Student: The target is the Os04g0348600 protein from Oryza: MAQRVGHSADGVFVMIVDEDKSHANFARGMLSSLNFHVIVYSSPVNALVFLENNAQDVAVVLAAVDMKQLSGFQFLEAARVKRQDLQVISK

The starting nanobody, numbered sequentially, is: QVKLEESGGGLVQAGRSLRLSCAASEHDFGDYTMGWFRQAPGKERESVAVITIRKGITSYADSVKGRFTISRDNAKKTLYLQMNSLKPEDTAVYYCAAFDAYDEDDNSWGQGTQVTVSS

The predicted pose of the binder on its target:
Amino acid sequence: MAQRVGHSADGVFVMIVDEDKSHANFARGMLSSLNFHVIVYSSPVNALVFLENNAQDVAVVLAAVDMKQLSGFQFLEAARVKRQDLQVISK
Amino acid sequence: QVKLEESGGGLVQAGRSLRLSCAASEHDFGDYTMGWFRQAPGKERESVAVITIRKGITSYADSVKGRFTISRDNAKKTLYLQMNSLKPEDTAVYYCAAFDAYDEDDNSWGQGTQVTVSS
């Protein structure tokens, strides 16, 4: 089950995708402290099917570039086929 | 959890083709990303190709683009990998895997099928 962080009932999330769990948790903490709704995936292939099913619930994706299952660039390419206006910020 | 069984591996000459199959058992086939992964001796396992089962969105490793095609048959609950123009560097154990949208701890892996490409 993906982790959720937030306090608003807006229903729109920032998604973090990063295989490095400590790095992902740091990013989640930063965004949560700024009152964003956050959903975290450590696996880009799991995140991809979530986006396929729930694209309207996610406004921004923060994806690590250096991932083994899919690079951040491969993930971005696949995610944008589903939703061309999805904002993806790689690091 | 999905049980996965790979088949279709074997020994093949470079330049030839193989088709791998992965049969999924008993579960709702549509709520997964599925994929093929491979591990050569002395190397880490790497992603080869993935597909979202319901809508068919694909991603390929650069090393296989244009040669390999991932597909699925949702009625048969079967994932395929068509491997054309095989090269000796494609030699590896190939694994099928399934990845759930809502539970990253409920992923499934097959036992693997050996593909050996001779020059």

Tutor: All structures and binding outcomes here come from computation, not measurement.

Student: The starting design has no reliable pose to show contacts. What is the net effect of mutating its CDR2, I to P at position 53 and G to E at position 56?

Tutor: A large predicted gain, making this the working design. P53 rests against the target's V49. E56 forms a backbone hydrogen bond to the target's E52 and a salt bridge with its K82, which may offset sitting near E52's like charge.

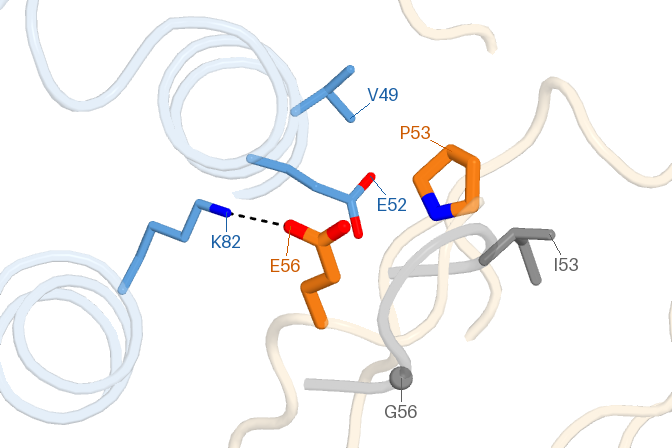
I to P at position 53 and G to E at position 56 near target V49, E52 and K82, with old side chains gray, new ones orange and target residues blue. In every panel, a dashed line is a polar contact in that particular model; the discussion ignores those that don't recur across predictions.

Student: Binder K55 bonds through its backbone to target E52, T58 grazes A78, and S59 hydrogen-bonds to Q74's backbone. Will K to G at position 55, T to I at position 58 and S to A at position 59 strengthen binding?

Tutor: Yes, it is predicted to, and all three carry forward. G55 and I58 keep the old contacts, while A59 meets the target's L70. That nonpolar pairing may help, though several CDR3 contacts disappear.

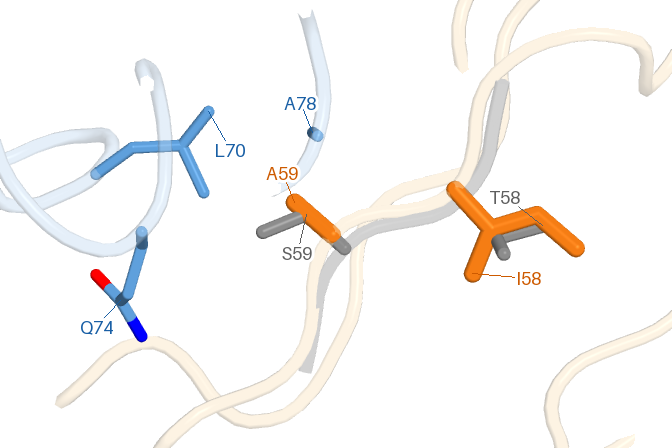
S to A at position 59 and T to I at position 58, with target L70, Q74 and A78.

Student: In CDR3, F99 lies against target V45 and Q69, and A101 brushes N46. Do F to M at position 99 and A to E at position 101 weaken the interaction?

Tutor: Yes, greatly, in the model. M99 keeps the same partners and E101 reaches the target's S43 and N46, but binder S47 and V50 lose their hold on Q69 and L70. Perhaps the rigid ring seats this region better.

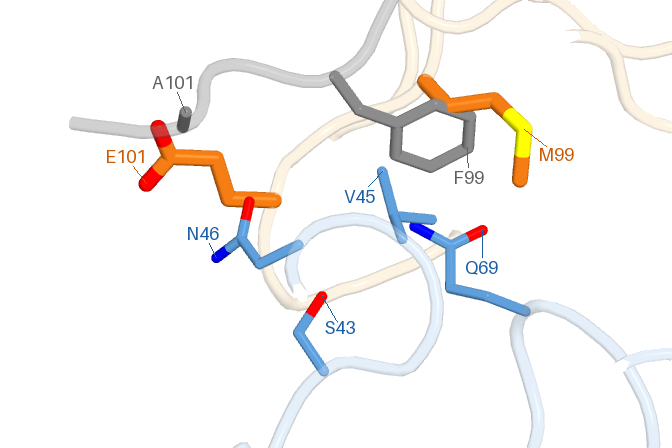
F to M at position 99 and A to E at position 101, with target S43, V45, N46 and Q69.

Student: Binder T52 touches target L48 and hydrogen-bonds to E52; I57 nestles among L48, L51, E52, A78 and K82. Do T to A at position 52 and I to L at position 57 affect binding?

Tutor: They seem to: predicted binding weakens. A52 loses the hydrogen bond and L48, while L57 gains a backbone bond to E52 but loses A78. Hydroxyl and shape may both matter.

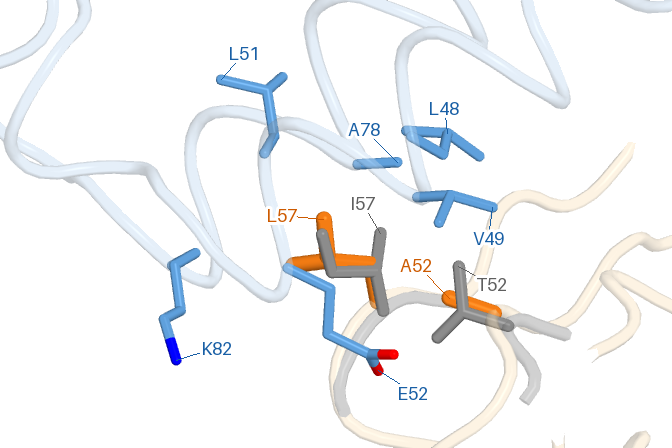
I to L at position 57 and T to A at position 52, with target L48, L51, E52 and A78.

Student: Binder V50 contacts target V45 and L70, I58 skims A78, and F99 covers V45 and Q69. What comes of V to L at position 50, I to L at position 58 and F to H at position 99?

Tutor: A large predicted loss, with no dependable pose. Leucine may crowd position 50, or histidine may be too polar for the target's V45.

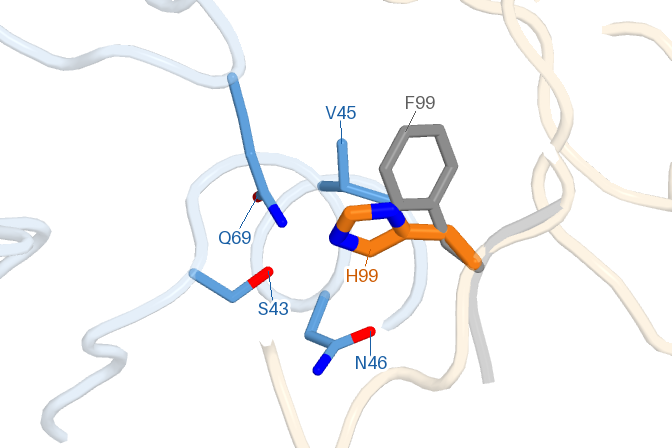
F to H at position 99, overlaid on the earlier pose, with target V45 and Q69.

Student: Binder D28 has no steady partner, T33 touches target V45, and A101 brushes N46. Will D to T at position 28, T to V at position 33 and A to P at position 101 tighten binding?

Tutor: Yes, by prediction, so this becomes the working design. Their contacts are unchanged, but binder D100 regains a backbone bond to the target's N46. Valine plausibly suits the nonpolar V45, and proline may steady CDR3.

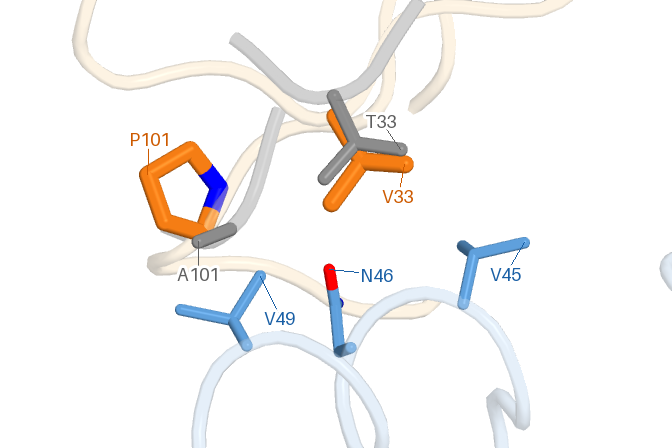
T to V at position 33 and A to P at position 101, with target V45, N46 and V49.

Student: Binder I57 occupies the patch around target L48, I58 grazes A78, and A59 meets L70. Do I to S at position 57, I to H at position 58 and A to E at position 59 weaken binding?

Tutor: Yes, sharply, the prediction says, and no convincing pose remains. Polar groups probably fit this largely nonpolar surface poorly.

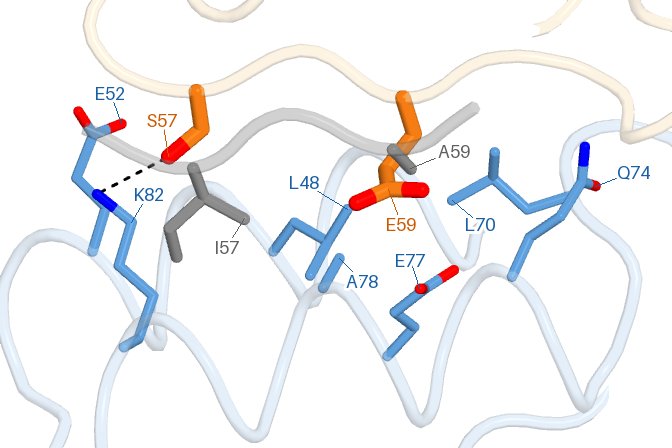
I to S at position 57 and A to E at position 59, with target L48, L70, E77 and A78.

Student: With binder T52 bonded to target E52 and I57 against L48 and L51, do T to L at position 52 and I to Q at position 57 matter?

Tutor: They appear to: modelled binding falls steeply and the pose becomes uncertain. Leucine cannot supply threonine's hydrogen bond, and glutamine likely matches the target's leucines poorly.

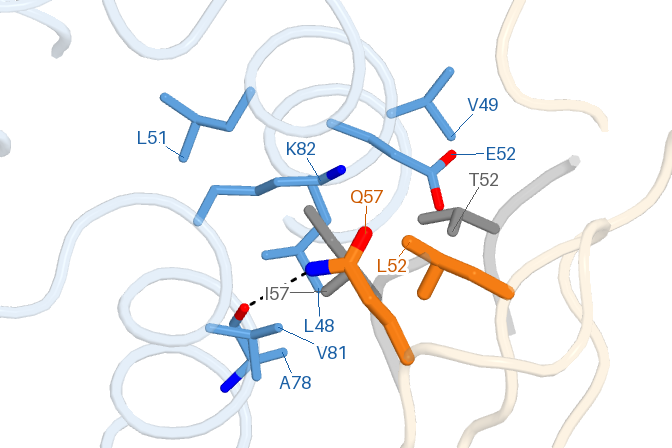
I to Q at position 57 and T to L at position 52, with target L48, L51 and E52.

Student: Binder V50 touches target V45 and L70, T52 holds E52, and I58 skims A78. What is the net effect of V to Y at position 50, T to H at position 52 and I to T at position 58?

Tutor: A heavy predicted loss, without a trustworthy pose. The two rings may be too bulky where small side chains fitted.

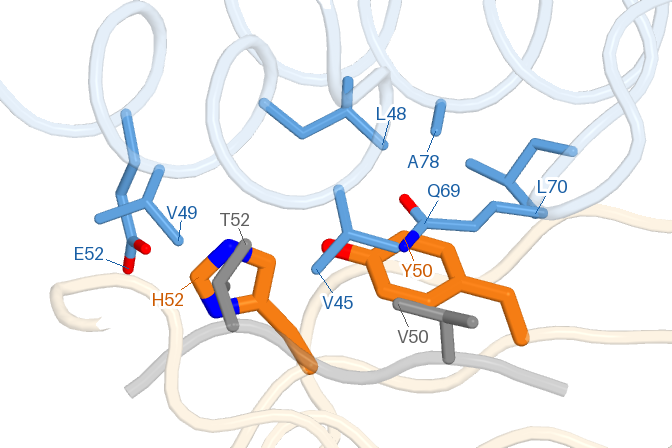
T to H at position 52 and V to Y at position 50, with target V45, L48, E52 and L70.

Student: Binder P53 rests on target V49, R54 hydrogen-bonds to E52 and N53, and F99 covers V45 and Q69. Will P to H at position 53, R to H at position 54 and F to V at position 99 strengthen binding?

Tutor: No, it is expected to be far weaker, with no settled pose. Histidine lacks arginine's reach and valine lacks phenylalanine's breadth; either could matter.

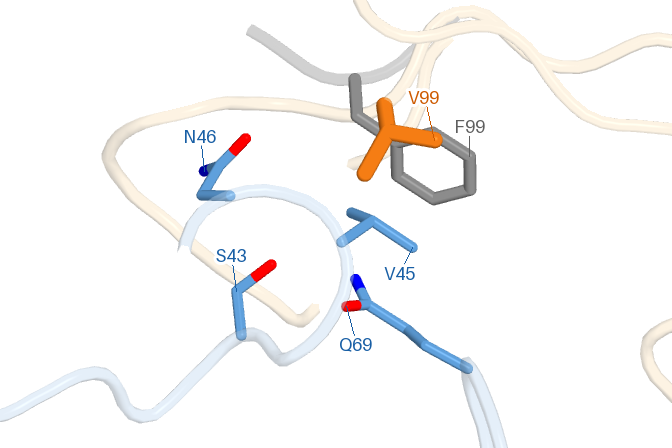
F to V at position 99, overlaid on the earlier pose, with target V45 and Q69.

Student: Binder V50 and F99 share target V45, while D105 just reaches K21. Do V to K at position 50, F to E at position 99 and D to N at position 105 weaken the interaction?

Tutor: Yes, severely, in the prediction, leaving no credible pose. Burying charges beside the target's V45 is probably costly.

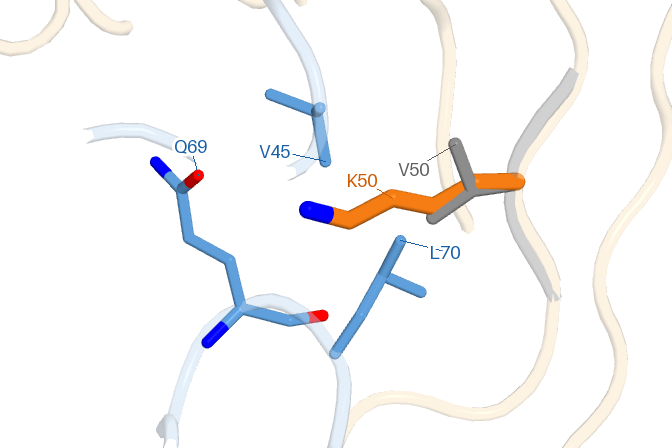
V to K at position 50, overlaid on the earlier pose, with target V45, Q69 and L70.

Student: Binder V33 touches target V45, E56 pairs with K82, and E104 bonds to S42 and touches S43. Do V to T at position 33, E to G at position 56 and E to P at position 104 change binding?

Tutor: They seem to: computed binding weakens. T33 still meets V45, and P104 trades S42 for a backbone bond to Q69. G56 loses the salt bridge, a plausible cause, and binder D100 releases the target's N46.

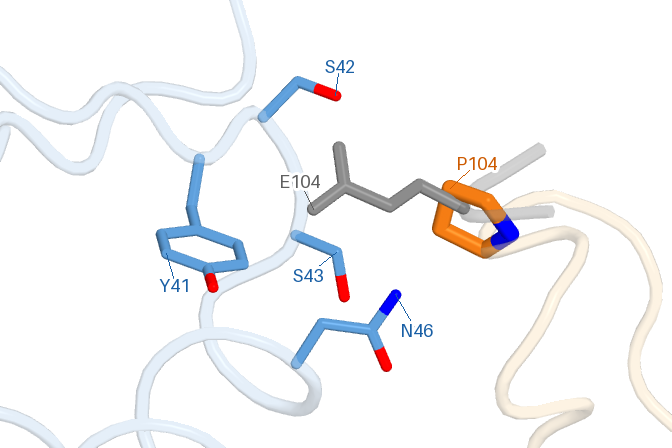
E to P at position 104, with target S42, S43 and N46.

Student: Binder D100 has a backbone bond to target N46, which P101 brushes. What results from D to E at position 100 and P to N at position 101?

Tutor: A predicted net loss. N101 still brushes N46, but E100 has no stable contact, perhaps because the loop loosens.

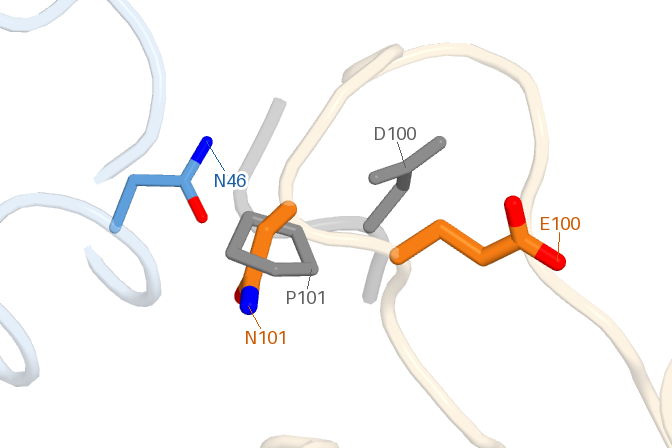
P to N at position 101 and D to E at position 100, with target N46.

Student: Binder T52 and R54 both grip target E52, and I58 grazes A78. Will T to N at position 52, R to K at position 54 and I to F at position 58 tighten binding?

Tutor: No, it is predicted to loosen. N52 keeps a hydrogen bond, and F58 spreads over the target's L48, V49, E52 and K82. But K54 holds nothing steadily, and binder V50, P53 and G55 lose contacts, suggesting CDR2 shifts.

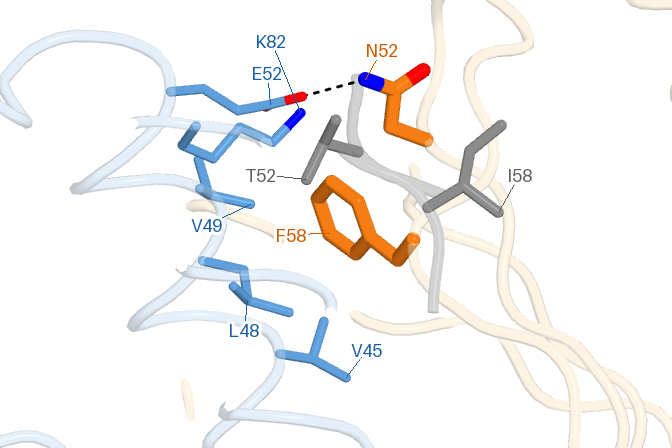
I to F at position 58 and T to N at position 52, with target L48, V49, E52 and K82.

Student: Binder V33 and F99 touch target V45, and G55 bonds to E52. Do V to I at position 33, G to V at position 55 and F to P at position 99 weaken binding?

Tutor: Yes, greatly, by prediction, and no pose is reliable. Valine may strain the CDR2 turn, and proline cannot replace an aromatic face.

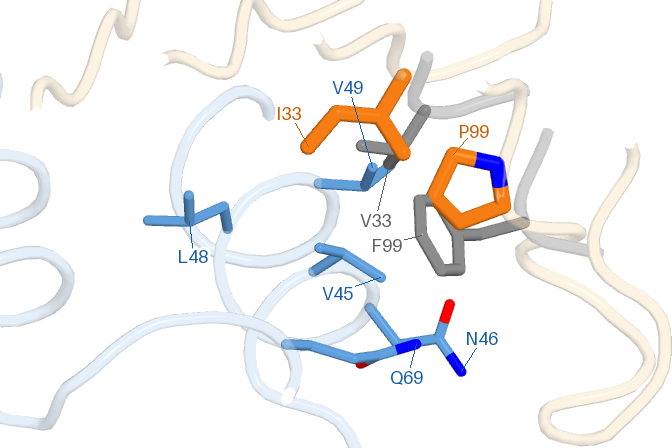
V to I at position 33 and F to P at position 99, with target V45, N46 and Q69.

Student: Binder E104 contacts target S42 and S43, and N107 skims Q69. Do E to P at position 104 and N to P at position 107 affect binding?

Tutor: They seem to: predicted binding improves, and both are kept. P104 lies against the target's S43 and N46 and forms a backbone bond to Q69; P107 has no steady partner. Binder P101 gains a backbone bond to N46, although V50 loses V45 and L70, and A59 loses L70. The prolines may preorganize CDR3. P104's earlier setback therefore may have come from its companion mutations.

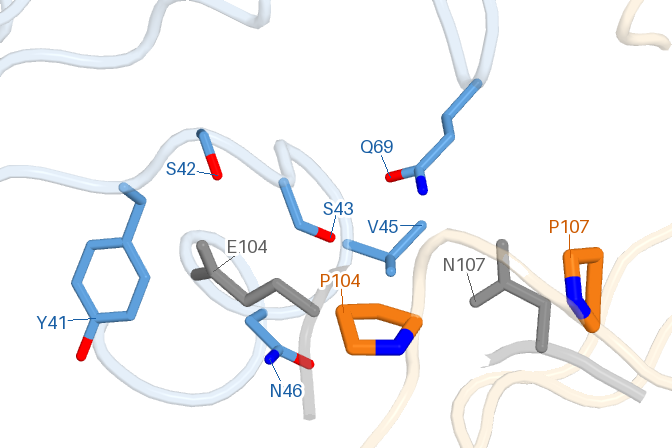
E to P at position 104 and N to P at position 107, with target S42, S43, N46 and Q69.

Student: Which design is best overall?

Tutor: That last variant, predicted to bind far better than the start, with a confidently modelled interface: QVKLEESGGGLVQAGRSLRLSCAASEHTFGDYVMGWFRQAPGKERESVAVITPRGEIIAYADSVKGRFTISRDNAKKTLYLQMNSLKPEDTAVYYCAAFDPYDPDDPSWGQGTQVTVSS

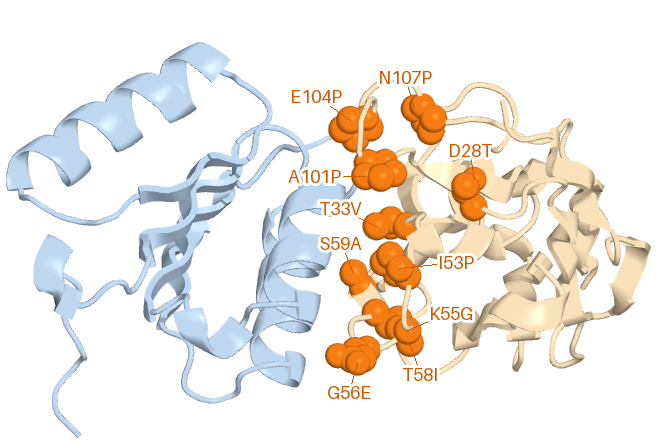
The final complex, target pale blue and binder pale orange, with side chains that differ from the start as orange spheres.

Student: What does this target want from a binder?

Tutor: Mutations came in groups, so individual credit is uncertain. The predictions favor a CDR2 that surrounds the target's E52 with hydrogen bonds from T52, R54 and the backbone at 55 and 56. They favor nonpolar I57 against the target's L48, L51 and A78, P53 on its V49, and acidic E56 facing its K82. Framework K65 pairs with the target's E77.

Around the target's V45, N46 and Q69, they favor binder V33, aromatic F99 and a proline-rich CDR3. They disfavor variants that enlarge binder positions 50 or 52, put polar groups at 57, or replace R54 or F99.